Nanobody recognition of a bacterial SCP2 domain-containing protein

The target is a bacterial SCP2 domain-containing protein.

Target sequence: MYENAKQVFEEKIATKIKTDPSKAKAIGALVVFHITGAQQGDWTLDCSKEPAILAEGGTEGAKVEVTMSEEDFVKLANGGLNPQMAFLGGKLKVKGDMGLAIKLGQILT

Starting nanobody sequence: EVQLVESGGGLVQAGGSLRLSCAASGFTFSIQVMTWYRQAPGKEREWVAAIFPNGTTNYADSVKGRFTISRDNSKNTVYLQMNSLKPEDTAVYYCNVIVVSPDRPSEDYWGQGTQVTVSS

Here is the predicted structure of the unmutated complex.
Amino acid sequence: MYENAKQVFEEKIATKIKTDPSKAKAIGALVVFHITGAQQGDWTLDCSKEPAILAEGGTEGAKVEVTMSEEDFVKLANGGLNPQMAFLGGKLKVKGDMGLAIKLGQILT
Amino acid sequence: EVQLVESGGGLVQAGGSLRLSCAASGFTFSIQVMTWYRQAPGKEREWVAAIFPNGTTNYADSVKGRFTISRDNSKNTVYLQMNSLKPEDTAVYYCNVIVVSPDRPSEDYWGQGTQVTVSS
């Protein structure tokens, strides 16, 4: 299972956008992740491109921004946290297009 | 079979109100997030509002304070109350659900849409 956010992005998410590009295509927009904690960092997933582009670092102009602690993000990726319940419980925060954020859950899990 | 059927669209003058309904079947309505989208001619489909099982709501900036999403789990129906309508709100309005199940991949479903036209 995944141990940190970098591993989730570079292994799980990167694999998902290559093997099931339809989920990224359905989002069709720029997404930024703000991962908080001891090893905090931003990540960009640009679903406006085909294929989608994943990059370390933040950017401006995203249609949706997602904020999670690294611990919760890793739990979510490992199947230990449901994305909708994480949002309702305040562990996953969304700025911007909530409809796209819901679809993003299909990539993260 | 999952079905989403929108209704309540029509022609209304600017400043007026409409209430849209979406009748849902073929899935466990009470545990799913329900959403509304809209698509104006020549434009991309855009998200409008979402309502979660616990009643929490979220809105696009363009409709905050004017639109209200609600649900009635006893009728498997989600509503969109649209007040202070503007010509810019003219669009086909779509109901949407991503059906999440623990034993299979999540699936995305759309209704046929209902036309809302706001005249000056």
């Amino acid at each position: 299972m995944y141990e940190n956010a970098k591993q989730v992005f570079e292994e799980k998410i990167a694999t998902k956008i290559k093997t099931d590009p339809s989920k990224a295509k359905a989002i069709g927009a720029l997404v930024v992740f703000h991962i908080t904690g001891a090893q905090q960092g931003d990540w960009t997933l640009d679903c406006s491109k085909e294929p989608a582009i994943l990059a370390e670092g933040g950017t401006e102009g995203a249609k949706v921004e997602v904020t999670m602690s690294e611990e919760d993000f890793v739990k979510l990726a490992n199947g230990g946290l449901n994305p909708q319940m994480a949002f309702l419980g305040g562990k996953l925060k969304v700025k911007g297009d909530m409809g796209l954020a819901i679809k993003l859950g299909q990539i993260l899990t | 079979e999952v079905q989403l059927v929108e209704s309540g669209g029509g022609l209304v003058q600017a400043g007026g109100s409409l209430r849209l309904s979406c009748a849902a079947s073929g899935f466990t309505f009470s545990i799913q997030v329900m959403t509304w989208y809209r698509q104006a001619p020549g434009k991309e489909r855009e998200w409008v509002a979402a309502i979660f099982p616990n009643g929490t709501t979220n809105y696009a900036d363009s409709v905050k304070g004017r639109f209200t999403i609600s649900r009635d789990n006893s009728k498997n129906t989600v509503y969109l109350q649209m007040n202070s309508l503007k010509p810019e709100d003219t669009a086909v309005y779509y109901c949407n659900v991503i059906v999440v199940s623990p034993d299979r991949p999540s699936e995305d479903y759309w209704g046929q849409g209902t036309q809302v036209t706001v005249s000056s």

All structures here are computed, and the effect of each swap is judged from the predicted interface rather than measured.

1. The T35A mutant is a poorer predicted binder than the starting nanobody, which remains the baseline. In CDR1 of the binder, T35 only grazes target I102. Alanine removes its hydroxyl and a methyl group, and the mutant cannot be placed reliably on the target. So faint a contact hardly explains the loss; threonine may instead help to shape the nanobody's own binding face.

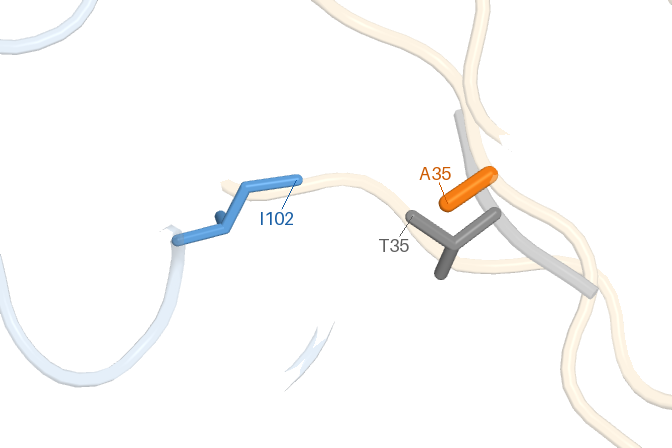
Binder swap T35A beside target I102, with the old side chain in gray, the new one in orange and the target in blue. In every panel, a dashed line is a polar contact in that particular model; the discussion ignores those that don't recur across predictions.

2. Together, R104S and S106Y in CDR3 are predicted to be advantageous, and both enter the baseline. Binder position 104 has no lasting target contact as either residue. At binder position 106, a backbone hydrogen bond to target Q106 gives way to a tyrosine lying against target K23, K103 and Q106, whose long side chains offer methylene groups for a ring to rest on. The nanobody also shifts: its Y37 hydrogen-bonds to target D97 instead of the G99 backbone, its E44 gains a salt bridge with target K63, its W47 trades target G99 for G96, and its V33 leaves target Q84. The tyrosine has the more visible role, but the credit cannot be divided between the swaps.

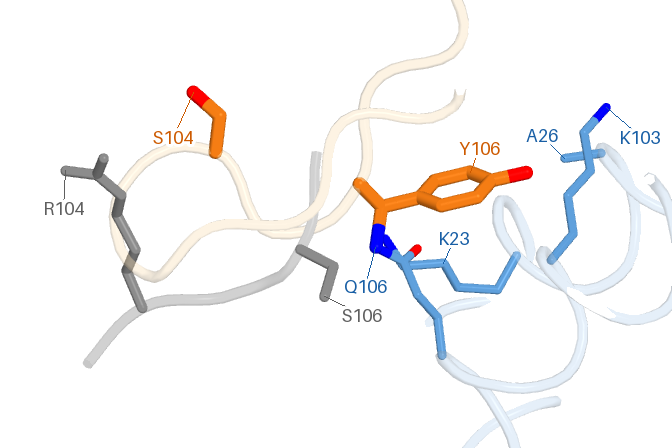
Binder swaps S106Y and R104S, with target K23, A26, K103 and Q106.

3. Y106E is predicted to be damaging, so the baseline keeps its tyrosine. Glutamate could in principle pair with target K23 or K103, but it gives up the ring that meets these lysines and target Q106, and no dependable binding mode emerges. Broad packing seems to matter more here than complementary charge.

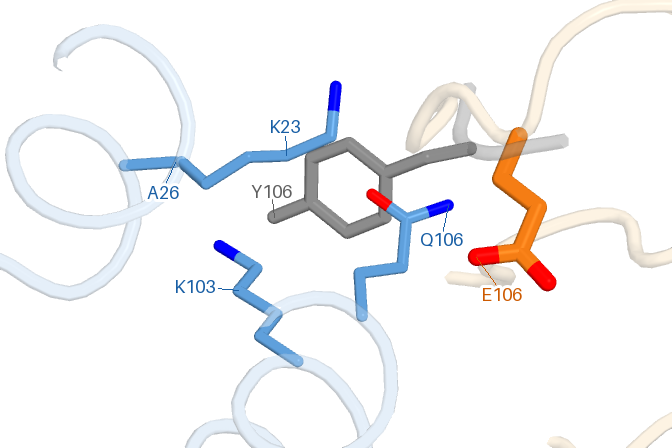
Binder swap Y106E overlaid on the baseline pose, with target K23, A26, K103 and Q106.

4. Combining F52W with Y106D gives a poorer predicted binder, and neither swap is kept. In the baseline, F52 of CDR2 sits against a hydrophobic patch formed by target F87, L88 and M98. Tryptophan may be too bulky there, while aspartate removes the ring at binder position 106. The mutant's placement is uncertain, and either change could be responsible.

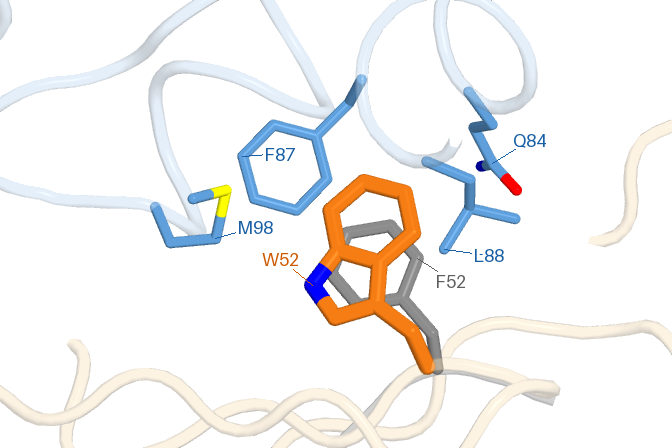
Binder swap F52W among target Q84, F87, L88 and M98.

5. The Y106M mutant is a poorer predicted binder than the baseline and is set aside. Methionine is sizeable and nonpolar, yet the tyrosine's contacts with target K23, K103 and Q106 give way to an ill-defined complex. Taken with the glutamate result, this suggests that a flexible chain, charged or not, is no substitute for the flat, hydroxyl-bearing ring.

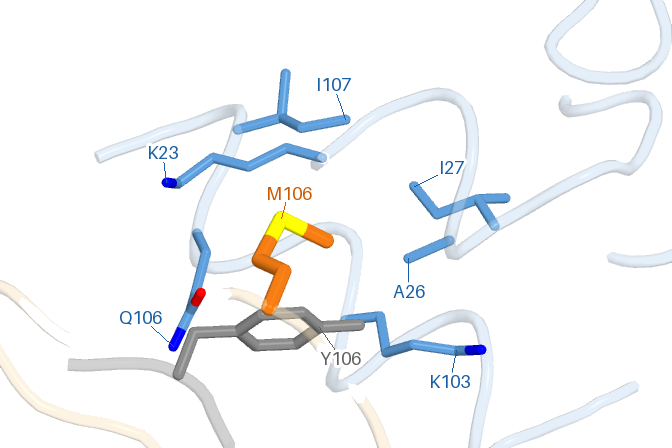
Binder swap Y106M, with target K23, A26, I27, K103, Q106 and I107.

6. The pair F52G and Y106Q is predicted to be severely damaging, and the baseline stands. Glycine leaves no side chain to cover target F87, L88 and M98, and glutamine replaces the ring beside target K103 and Q106. Losing aromatic packing in two loops at once plausibly explains why the nanobody finds no settled orientation, though the share of each swap is unknown.

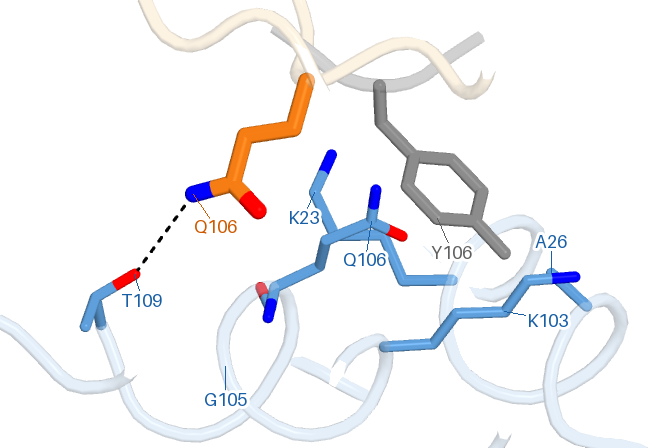
Binder swap Y106Q, with target K23, A26, K103, G105, Q106 and T109.

7. I98Q yields a much poorer predicted binder and is dropped. The binder's I98, in CDR3, rests against target I102 and K103; with glutamine there, the complex is no longer predicted with confidence. An isoleucine and the hydrocarbon stem of a lysine make a greasy surface, where a polar amide would probably shed water without finding new hydrogen bonds.

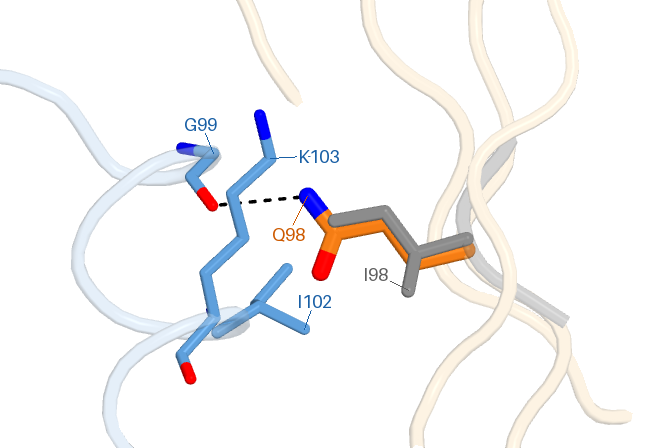
Binder swap I98Q facing target G99, I102 and K103.

8. The D108F swap is predicted to be damaging, and the aspartate stays. In the baseline, this CDR3 residue forms a salt bridge with target K103. Phenylalanine can lie along a lysine but cannot balance its charge, and the mutant has no clear docking position. The lost ion pair is a likely cause.

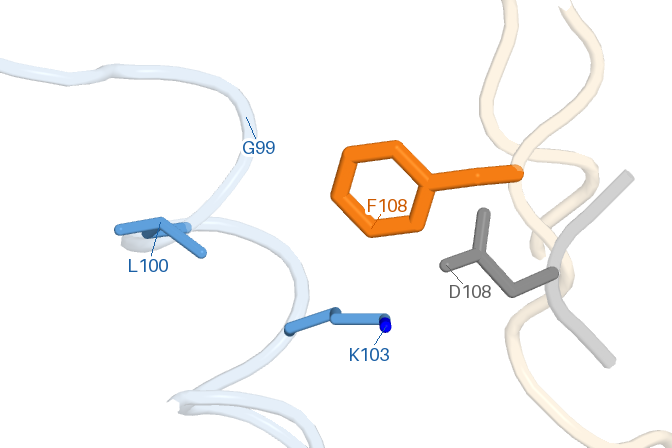
Binder swap D108F near target G99, L100 and K103.

9. With I98D, the nanobody is a far poorer predicted binder, so isoleucine is retained. Nonpolar contact with target I102 and K103 is exchanged for a short carboxylate, and no reliable arrangement results. Although a lysine is close, burying a charge against target I102 probably costs more than that attraction returns, in line with the glutamate result.

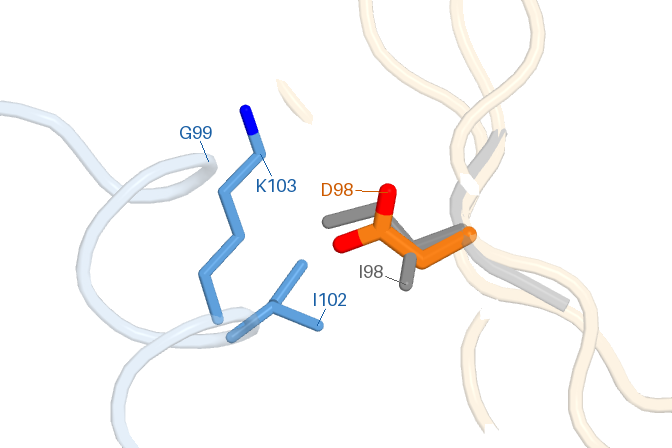
Binder swap I98D overlaid on the baseline pose, with target G99, I102 and K103.

10. Making N58G and I98M together is predicted to be highly damaging, and the baseline is unchanged. Glycine removes the CDR2 side chain that touches target M98. Methionine keeps binder position 98 nonpolar but lacks the branched shape that meets target I102 and K103. The mutant's contacts cannot be read with confidence, and the pairing leaves open whether methionine alone would be tolerated.

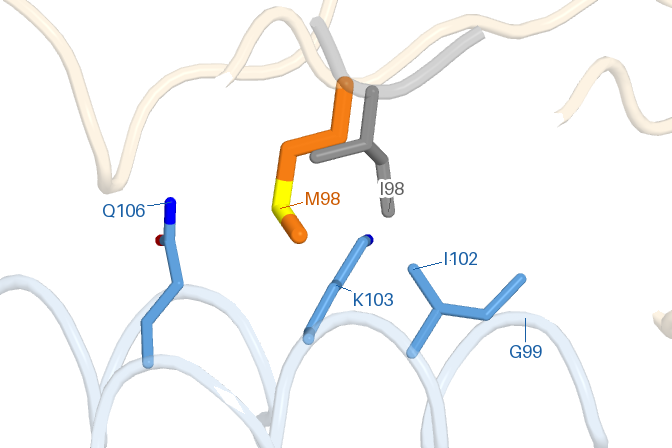
Binder swap I98M, with target G99, I102, K103 and Q106.

11. The N58Q mutant is a better predicted binder and becomes the baseline. Asparagine at this CDR2 position touches only target M98, whereas glutamine keeps that contact and also reaches target F87. One extra methylene group appears to extend the packing across the hydrophobic patch while preserving the amide.

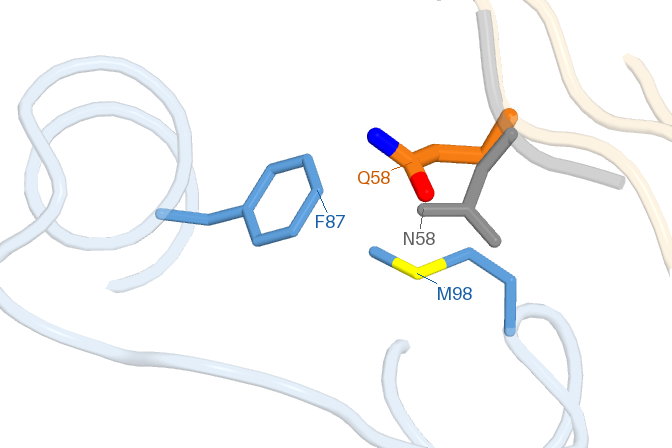
Binder swap N58Q beside target F87 and M98.

12. T35D is predicted to be strongly damaging and is not carried forward. The binder's T35 makes no consistent target contact in this baseline, and the mutant cannot be positioned with any certainty, so contacts do not explain the result. Since alanine is also unfavorable, threonine may support the local structure, where a charge could be especially disruptive.

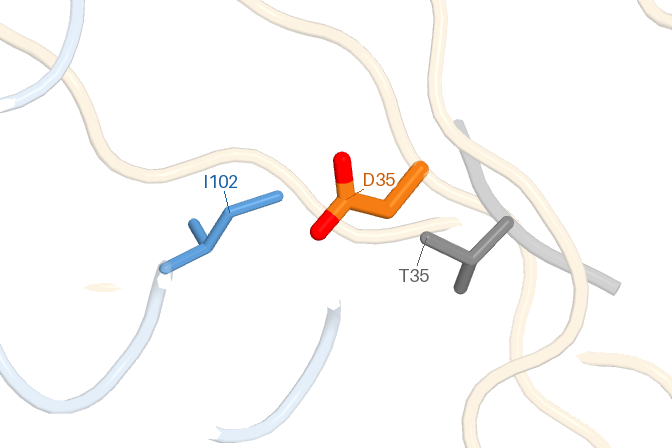
Binder swap T35D, with target I102.

13. I31S is predicted to be advantageous and joins the baseline. Neither isoleucine nor serine at this CDR1 position makes a persistent contact with the target. A small polar residue may suit the loop better than a hydrophobic one, but the interface offers no direct explanation.

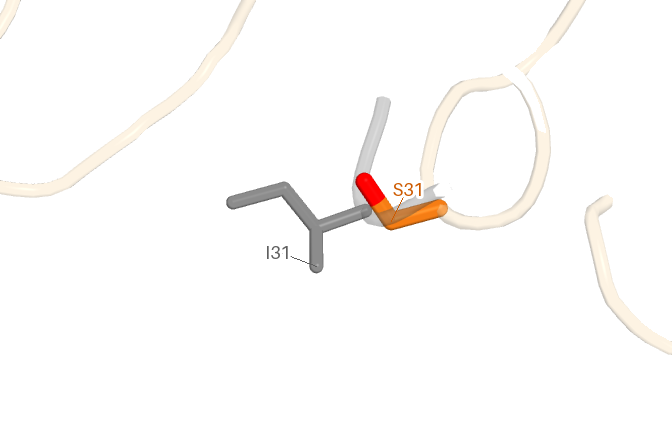
Binder swap I31S, with no target residue near enough to be drawn.

14. The D108W mutant is a much poorer predicted binder and is discarded. The baseline's D108 both lies against target K103 and pairs with its charge; with tryptophan, the binding mode is unresolved. As with phenylalanine, a ring seems unable to replace the salt bridge, and the larger indole may also crowd the site.

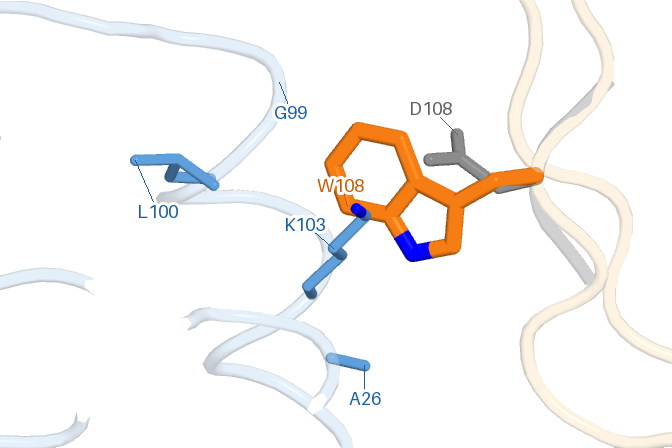
Binder swap D108W overlaid on the baseline pose, with target A26, G99, L100 and K103.

15. Introducing N54D and T56D into CDR2 is predicted to be very damaging, so both original residues remain. Each touches target L88 in the baseline, while the mutant has no trustworthy fit. Leucine offers nothing to stabilize a carboxylate, and two nearby negative charges may also strain the loop. The effects of the two swaps cannot be separated.

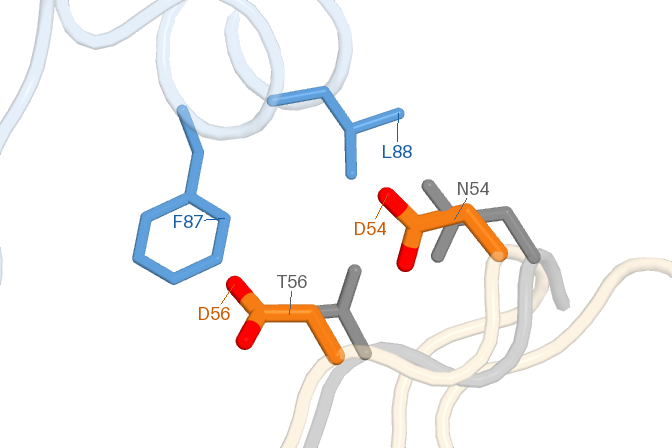
Binder swaps N54D and T56D near target F87 and L88.

16. Q32E makes a far poorer predicted binder and is not adopted. This CDR1 position has no stable target contact before or after the swap. Elsewhere, the binder's Y106, which in this baseline lies against target I102 and Q106, loses I102 and picks up target A26. That modest rearrangement does not readily account for so large a loss, although an indirect effect of the new charge is possible.

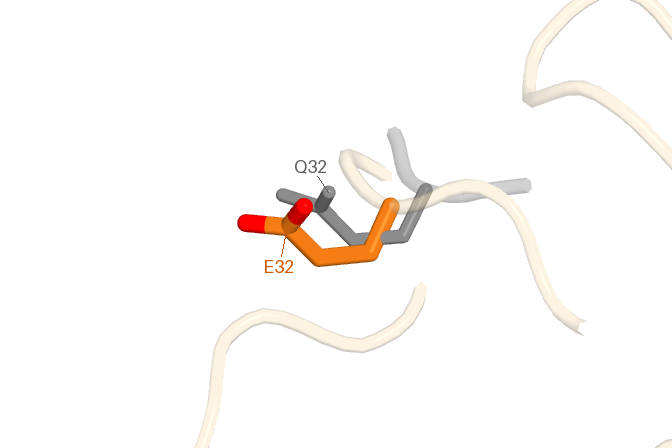
Binder swap Q32E, with no target residue close enough to show.

17. The combination of I98F and D108P is predicted to be severely damaging, and the baseline holds. The binder's I98 contacts target G99, I102 and K103, whereas phenylalanine meets target I102 and Q106. Proline gives up the salt bridge to target K103 and only brushes Q106. The nanobody moves, bringing its Y106 onto target P83, while its V33 loses target I102 and its Y37 loses both packing and a hydrogen bond with target D97. Extra bulk, lost charge or a constrained backbone could each contribute.

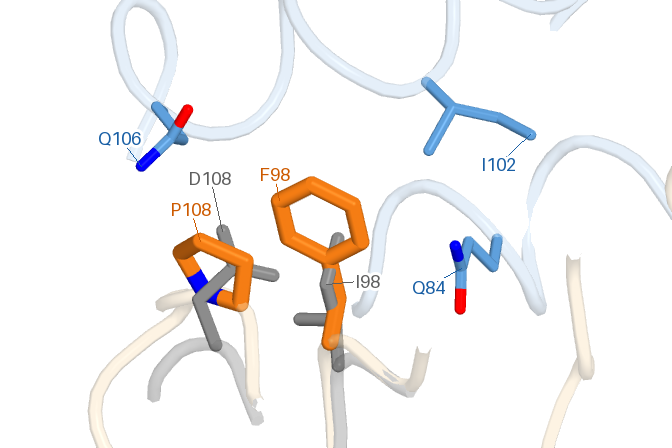
Binder swaps I98F and D108P, with the earlier binder overlaid on the new pose beside target Q84, I102 and Q106.

18. The mutant carrying T56A and Y106E is a much poorer predicted binder, and neither swap is retained. Alanine shortens a side chain that touches target L88, glutamate removes the ring from target I102 and Q106, and the complex becomes uncertain. Y106E is unfavorable alone in an earlier baseline and probably contributes here; the cost of T56A by itself is unknown.

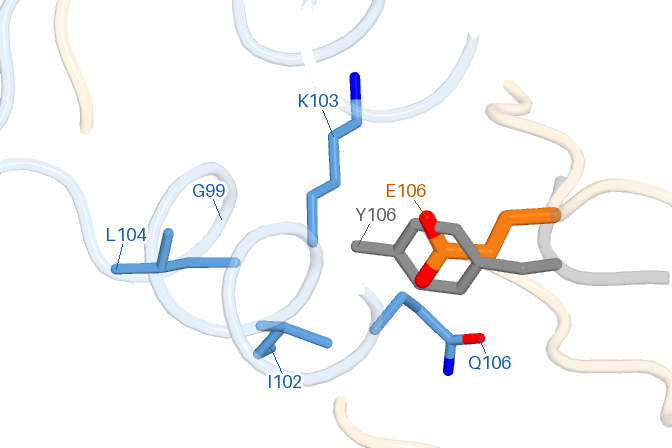
Binder swap Y106E, with target G99, I102, K103, L104 and Q106.

The best design overall carries I31S, N58Q, R104S and S106Y. It is a far better predicted binder than the starting nanobody, and its interface is modelled with moderate confidence.

Final nanobody sequence: EVQLVESGGGLVQAGGSLRLSCAASGFTFSSQVMTWYRQAPGKEREWVAAIFPNGTTQYADSVKGRFTISRDNSKNTVYLQMNSLKPEDTAVYYCNVIVVSPDSPYEDYWGQGTQVTVSS

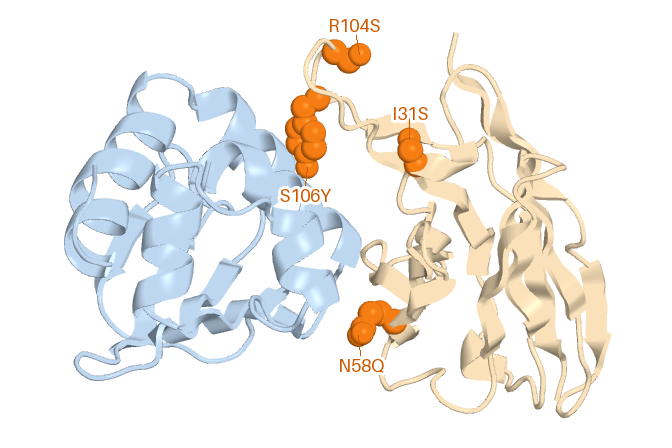
The whole final complex, with the target in pale blue, the binder in pale orange and the side chains changed from the start as orange spheres.

Against the target's helical stretch from G99 to Q106, the predictions favor three kinds of CDR3 side chain: a branched, nonpolar I98 against target G99, I102 and K103, an aromatic Y106 against target I102 and Q106, and an acidic D108 paired with target K103. At the target's hydrophobic patch of F87, L88 and M98, they favor an uncharged CDR2, with F52 spanning all three residues, Q58 reaching F87 and M98, and N54 and T56 beside L88. The binder's V33, Y37, E44, W47 and A50 complete the modelled interface, including polar links to target D97 and K63, though none of these positions is varied.

The predictions disfavor polar replacements for binder I98, aromatic replacements for D108, loss of the Y106 ring and a pair of acids beside target L88. Away from steady target contact, they favor serine over isoleucine at binder position 31 and keeping Q32 and T35. Every mutant that adds an acidic residue is a poorer predicted binder, even when a target lysine is nearby, so the predictions favor preserving the existing salt bridges and extending uncharged packing around them.